Design review of a minibinder against a Hymenobacter DUF952 protein

The target is a DUF952 domain-containing protein from Hymenobacter, and the sequence used here may be a single domain of it. The site is a largely nonpolar surface formed by a short helical stretch and the loops around it.

Target sequence: MQFYYRITEVKTWLTAQHTGFFASPDLVVTGFIHASPRHQVLTTANLYFPNESELLALEIDPVLLREAGVELELIWRGERQETFAHIFGAIPISAIRRVLELRRNAAGEFSIQTEPSG

Starting binder, 78 residues: QPFNFWSAMERLAEAYLRYLAQLKEAESRRAFQRFLRRTARATAETLQELEDEGDHEEAQRVLDDYVELLEEVARDLQ

Here is the predicted structure of the unmutated complex.
């Protein structure tokens, strides 16, 4: 089973937790939300969020998404040499398994944070 | 201030979520989603064209009208 990841800002995720659904401008502009496979998360974050220092990657389960009635299509992107996901609707938070924290490292590039043990 | 396309798209996404959250039935939510899929892209294209032409007053009116339409559709689906 492969999961897909939507990169977003903290405030957008807080809104989704309050409303029960995640949406973003690309849903309106293109009709779907773009999501990345796991190994493209950091590349996507660095490419599209040059001015952000903290981001989240929402881990989306395609099975849970489909059970909620939201369609997902897989699309090969030759320029990225990778299969990406298009999600045709707002994403219910029940389809989001966990949230990865992204922060810039010393080189100024995003990295996935491990929860501190204390 | 002048119309800004990206800010308008953020406003539309937020309005969509707000109205979607009010719908109790899964079928109503799916119908609302289908409406968005049928109409939002053409609206976004119109707004982009108006911004490119510098017609910011008309762009704002089109945006406001579409937000009102989303509200009406959501209300009808309740």

On the target, P25, L27, V28 and V29 form the helical part of the site, flanked by loop residues F21 to S24, E71 and F88 to A90. The binder lays its first two helices across this surface. All structures and changes in binding described here are computed predictions, not laboratory measurements. Each variant is made from the parent sequence, meaning the best design up to that point, and is compared with it. Substitutions always refer to the binder.

M9N replaces a first-helix methionine that rests against target P25 and V29. The substitution is expected to reduce affinity sharply, and the variant cannot be placed on the target with confidence. A short, polar amide is probably a poor substitute for a flexible nonpolar chain between a proline and a valine.

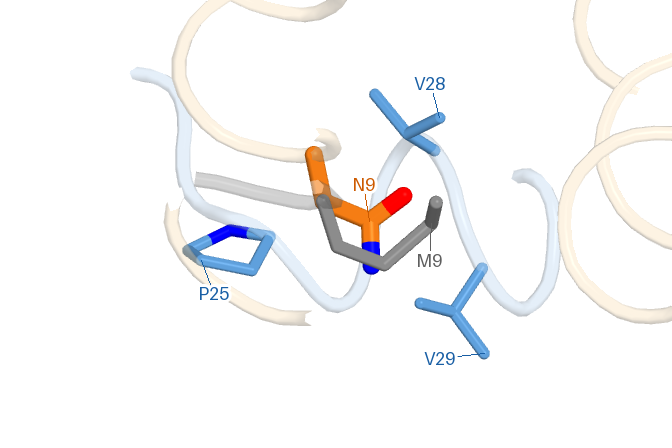
M9N beside target P25, V28 and V29, with the old side chain in gray, the new one in orange and target residues in blue. These views use one predicted model apiece and draw its polar contacts as dashes; the text goes by what most predictions agree on, which may be fewer bonds.

Y16V+Q33M changes a first-helix tyrosine that contacts target L27 and a second-helix glutamine that contacts target G89. The pair comes out far behind in the prediction, with no reliable bound arrangement. Valine may be too short to reach L27, and methionine gives up a polar group beside the target backbone, but the two effects cannot be separated.

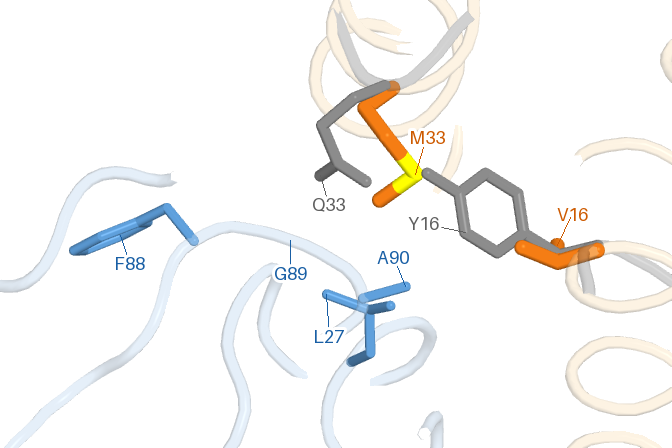
Y16V+Q33M laid onto the parent's pose, with target L27, F88, G89 and A90.

Q33E alone turns the glutamine next to target G89 into an acid of nearly the same shape. It ranks lower. The glutamate still touches G89 and even forms a hydrogen bond to its backbone, so the cost may lie in holding a negative charge against this loop, partly shielded from water.

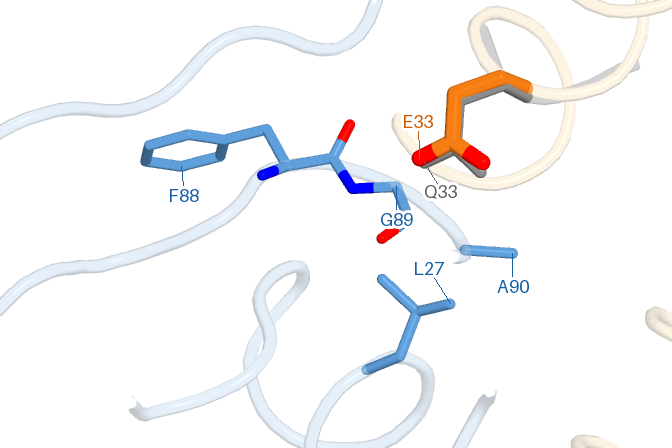
Q33E with target L27, F88, G89 and A90.

Y16L+Q33H puts leucine in place of the tyrosine on target L27 and histidine in place of the glutamine on target G89. This combination is expected to hurt. Both contacts survive, and the histidine adds a hydrogen bond to the backbone of target A90. Leucine may cover the surface less well than a ring does, although either substitution could be responsible.

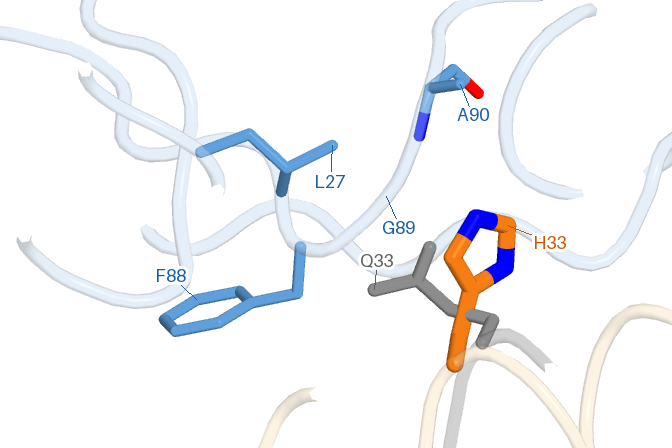
Q33H, from Y16L+Q33H, near target L27, F88, G89 and A90.

Q1N+A21G alters the binder's first residue, which has no lasting contact with the target, and a first-helix alanine that grazes target T19 and F21. The variant ranks lower. N1 stays free and G21 skims the same residues, so the contacts do not explain the loss. Glycine's tendency to loosen a helix is one possible cause.

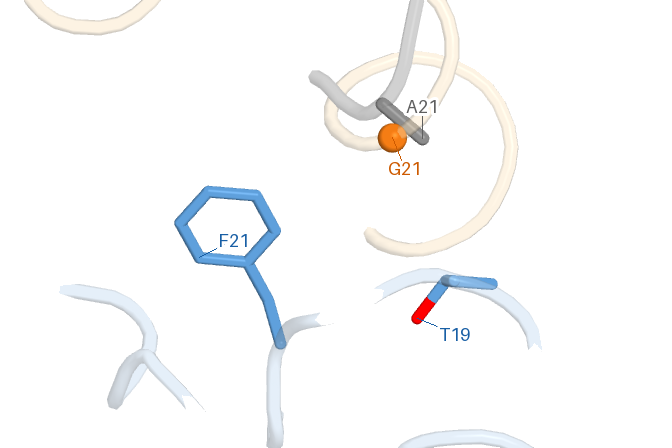
A21G, from Q1N+A21G, next to target T19 and F21.

R37M removes a second-helix arginine that forms a salt bridge with target E71 and leans on target F88. Predicted affinity is about the same, and the substitution is not kept. Methionine preserves the F88 contact without the charge pair, which suggests that the nonpolar stem of the arginine matters more than its tip.

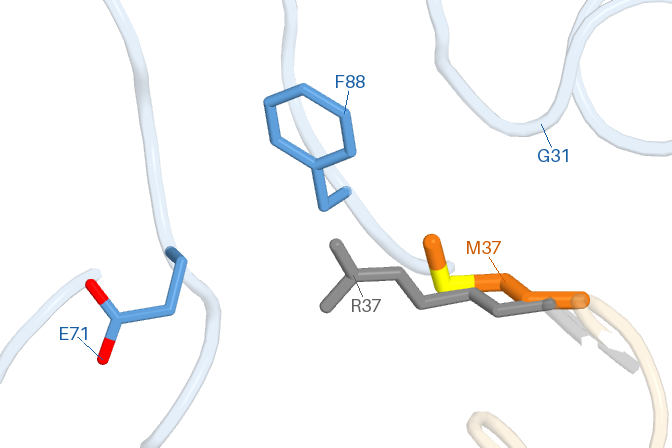
R37M with target G31, E71 and F88.

F5W enlarges the aromatic residue that meets target V29 near the start of the first helix. It comes out far behind in the prediction. Tryptophan still reaches V29, while binder Y16 gains target A90 and binder A13 loses target S24. These distant changes suggest that the larger ring shifts how the whole helix sits.

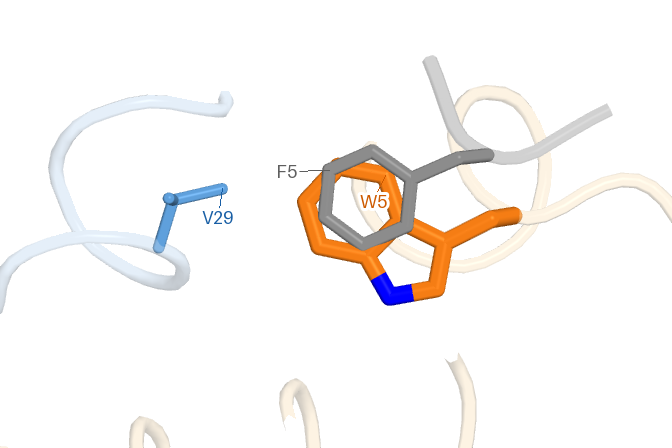
F5W beside target V29.

Q33D places a short acid where the glutamine meets target G89. It is expected to reduce affinity greatly, and no dependable binding mode emerges. Taken with Q33E, this suggests that negative charge is unwelcome at this loop, and that aspartate fares worse because it also lacks reach.

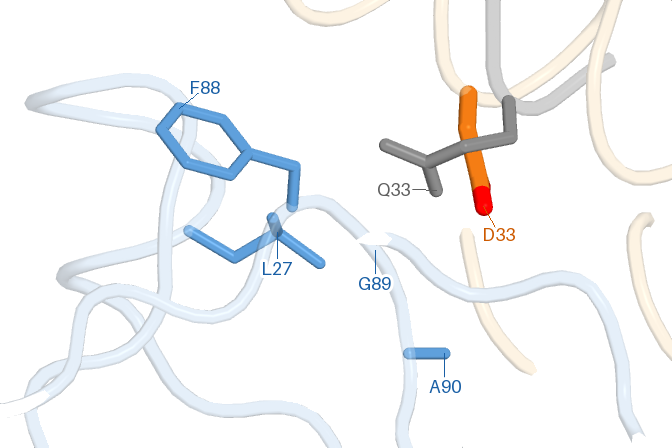
Q33D with target L27, F88, G89 and A90.

A13W+R41V replaces a first-helix alanine lying against target S24 and a second-helix arginine that brushes target V28, V29 and T30. The variant ranks far lower, and its position on the target is uncertain. Tryptophan probably cannot fit where a methyl group sits so close to the target, though valine, a weak helix former, may contribute.

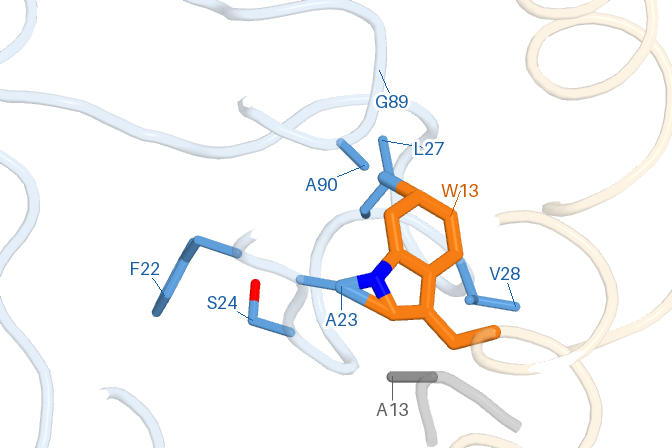
A13W, from A13W+R41V, among target F22, A23, S24, L27, V28, G89 and A90.

R29Q exchanges the second-helix arginine lying on target F21 for a shorter, neutral residue. It is expected to enhance affinity greatly, and this variant replaces the starting design as the parent sequence. Glutamine keeps the F21 contact. Elsewhere, binder A21 settles against target T19, and binder Q33 now touches target A90 and hydrogen bonds to its backbone. The gain may come from closer seating of this end of the binder more than from the glutamine's own contact.

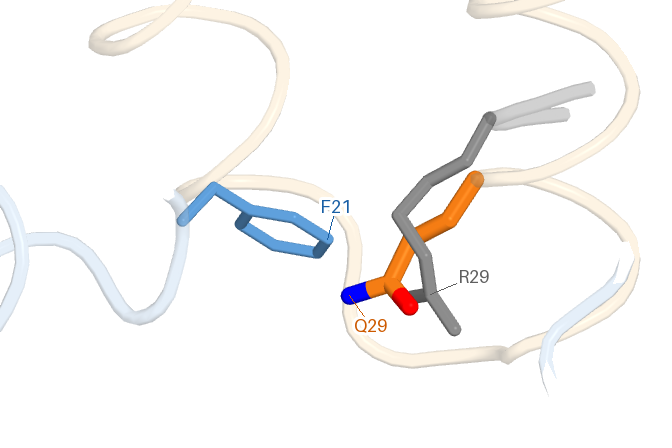
R29Q beside target F21.

L12F+R37A changes the first-helix leucine on target V28 and the arginine that engages target E71 and F88. The pair comes out behind in the prediction. F12 still meets V28 and A37 still meets F88, but the salt bridge is gone. The first helix picks up contacts with target P25, A23 and A90, while binder F5 leaves V29 and binder L36 and A40 leave V28. Since R37M loses the salt bridge at no clear cost, crowding by the new ring or the smaller surface of alanine is the likelier cause.

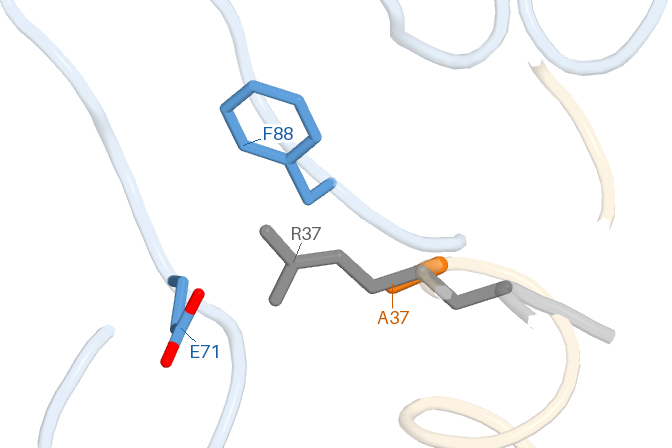
R37A, from L12F+R37A, with target E71 and F88.

E10D shortens a first-helix glutamate that lies against target P25. The change is expected to hurt. Aspartate hardly reaches the proline, and binder L36 loses target V28. With the charge unchanged, the likely reasons are the shorter reach and aspartate's poorer fit in a helix.

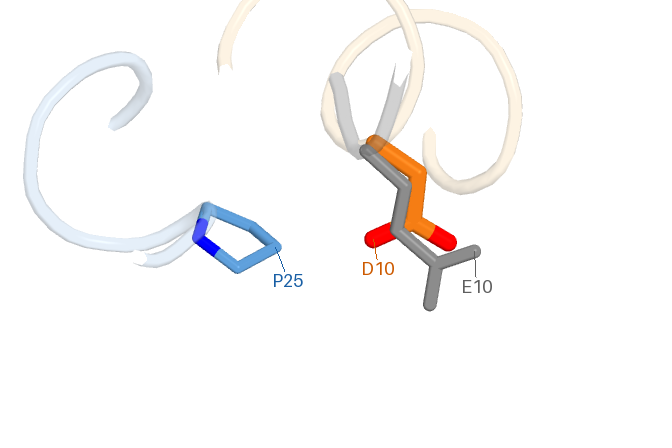
E10D beside target P25.

L20I+L36F alters two leucines, the first against target F21 and the second against target L27 and V28. The variant ranks far lower and yields no trustworthy complex. A phenyl ring may crowd the target helix, or isoleucine's branch near the backbone may spoil the fit to F21. Neither is tested alone.

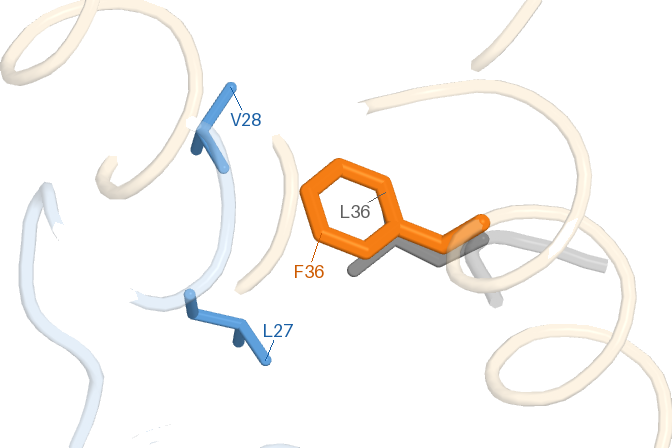
L36F, from L20I+L36F, with target L27 and V28.

L12M+L20A replaces the leucines that cover target V28 and F21, respectively. It is expected to reduce affinity. The binder adopts a different pose, in which M12 meets target V29 and A20 has no consistent partner. Losing the leucine on F21 plausibly frees the helix to move, although the methionine could also favor the shift.

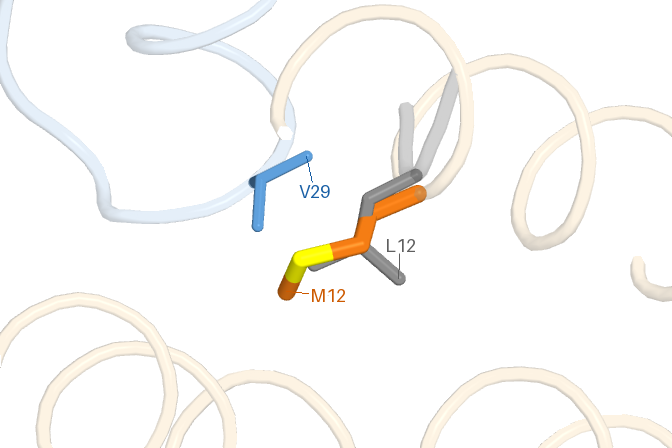
L12M, from L12M+L20A, near target V29, with the old binder laid onto the new pose.

L17T+R18F changes neighbors on the first helix, a leucine touching target F21 and A23 and an arginine with no stable target contact. The variant comes out ahead in the prediction, and both substitutions join R29Q in the parent sequence. T17 keeps the leucine's partners, and F18 stays off the target. Binder M9, A13 and Y16 gain target P25, A23 and A90, respectively, while binder L36 loses V28. The smaller threonine may let the helix lie closer, but an indirect effect of F18 cannot be excluded.

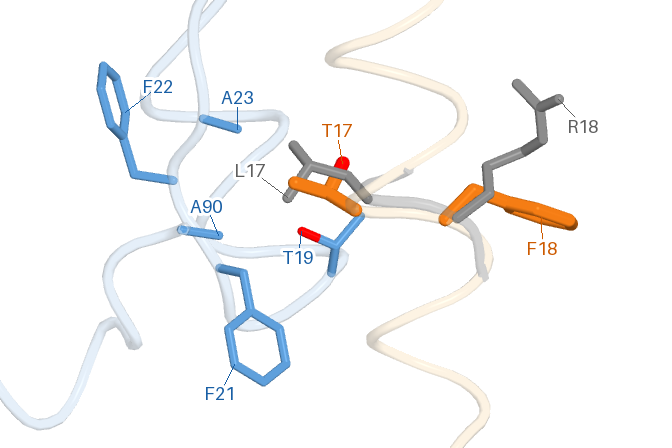
L17T+R18F with target T19, F21, F22, A23 and A90.

A40L enlarges a second-helix alanine that sits on target V28. It is expected to hurt badly. Leucine still contacts V28 and binder Y16 gains a hydrogen bond to the backbone of target A90, but binder L36 comes away from target L27. The added bulk probably props the second helix off the surface.

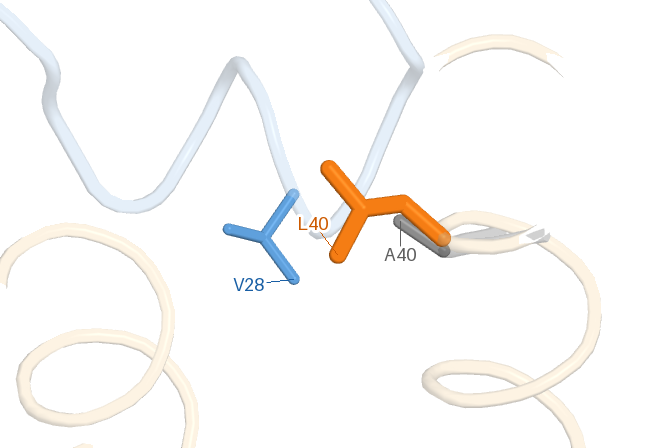
A40L beside target V28.

Q29R restores the original arginine where the glutamine now only grazes target F21. The variant ranks about level with the parent sequence, so Q29 stays. Arginine lies more fully on F21, binder E14 reaches target T15, and binder T17 touches and hydrogen bonds to target T19, while binder Q33 loses its packing against A90. These changes may offset each other, and the large earlier benefit of glutamine seems to depend on the surrounding sequence.

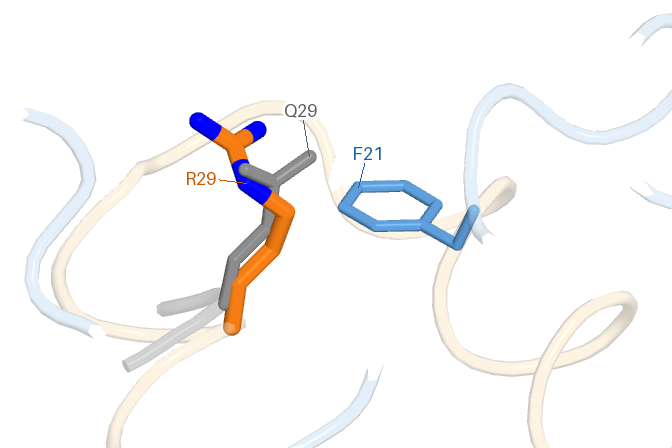
Q29R beside target F21.

Y16F removes the hydroxyl from the tyrosine that now touches target L27 and A90. It is expected to enhance affinity and is carried into the parent sequence. The ring keeps L27 and trades A90 for V28, while binder T17 gains target T19 and binder L36 loses L27. A wholly nonpolar ring probably suits this leucine and valine surface, retaining the breadth that Y16V and Y16L give up without burying a polar group.

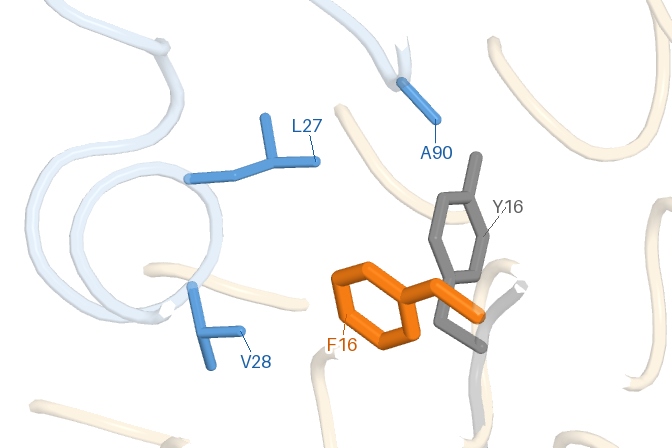
Y16F with target L27, V28 and A90.

W6Y+L12I changes a first-helix tryptophan spanning target P25 and V29 and the leucine on target V28. The prediction is essentially unchanged, and the parent sequence stands. Y6 touches only P25, and I12 keeps V28. Binder E10 and E14 gain target P25 and T15, binder F16 moves from V28 to A90, and both the Q29 contact with F21 and the R37 salt bridge lapse. Gains and losses may roughly cancel.

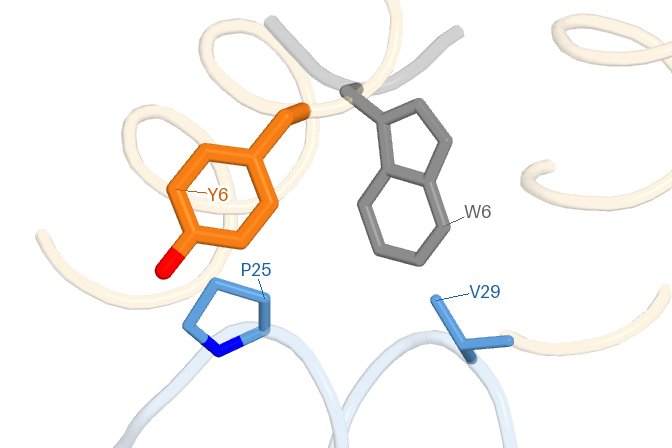
W6Y, from W6Y+L12I, with target P25 and V29.

The best design overall is Y16F+L17T+R18F+R29Q, which ranks far higher than the starting binder and has a confidently predicted interface.

Final sequence: QPFNFWSAMERLAEAFTFYLAQLKEAESQRAFQRFLRRTARATAETLQELEDEGDHEEAQRVLDDYVELLEEVARDLQ

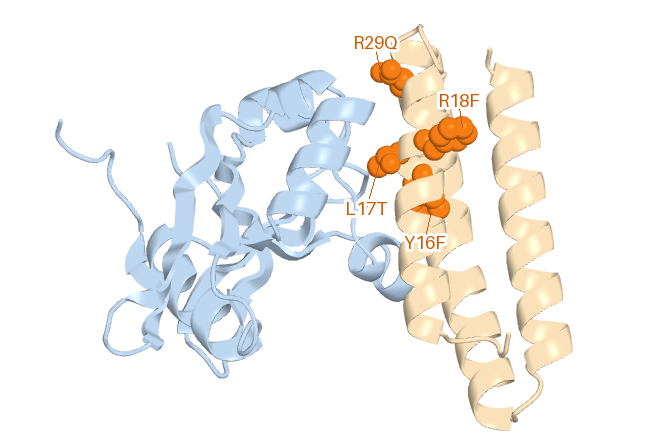
The final complex, with the target in pale blue, the binder in pale orange and side chains that differ from the start as orange spheres.

The predictions favor a binder that covers target P25, L27, V28 and V29 with a closely fitted nonpolar face, supplied here by F5, W6, M9, L12 and F16. Phenylalanine is preferred to tryptophan at position 5 and to tyrosine at 16, and methionine is strongly preferred to asparagine at 9. Tyrosine at 6 and isoleucine at 12 are tolerated together. Where the helices run close to the target, small residues are favored: alanine at 40 and, on the evidence of paired substitutions, alanine at 13 and threonine at 17.

Around that core, the predictions favor keeping leucine at 20 against target F21, glutamate over aspartate at 10, and a neutral glutamine at 33 that can hydrogen bond to the backbone of target A90. Glutamine at 29 does as well as arginine or much better, depending on context, while position 37 appears able to do without its salt bridge if a long side chain still covers target F88. The clearest things to avoid are an acid at 33, a short polar residue at 9 and extra bulk at 5 or 40. Large rings at 12, 13 or 36, aliphatic residues at 16 and glycine at 21 are also suspect, although each is seen only alongside another substitution.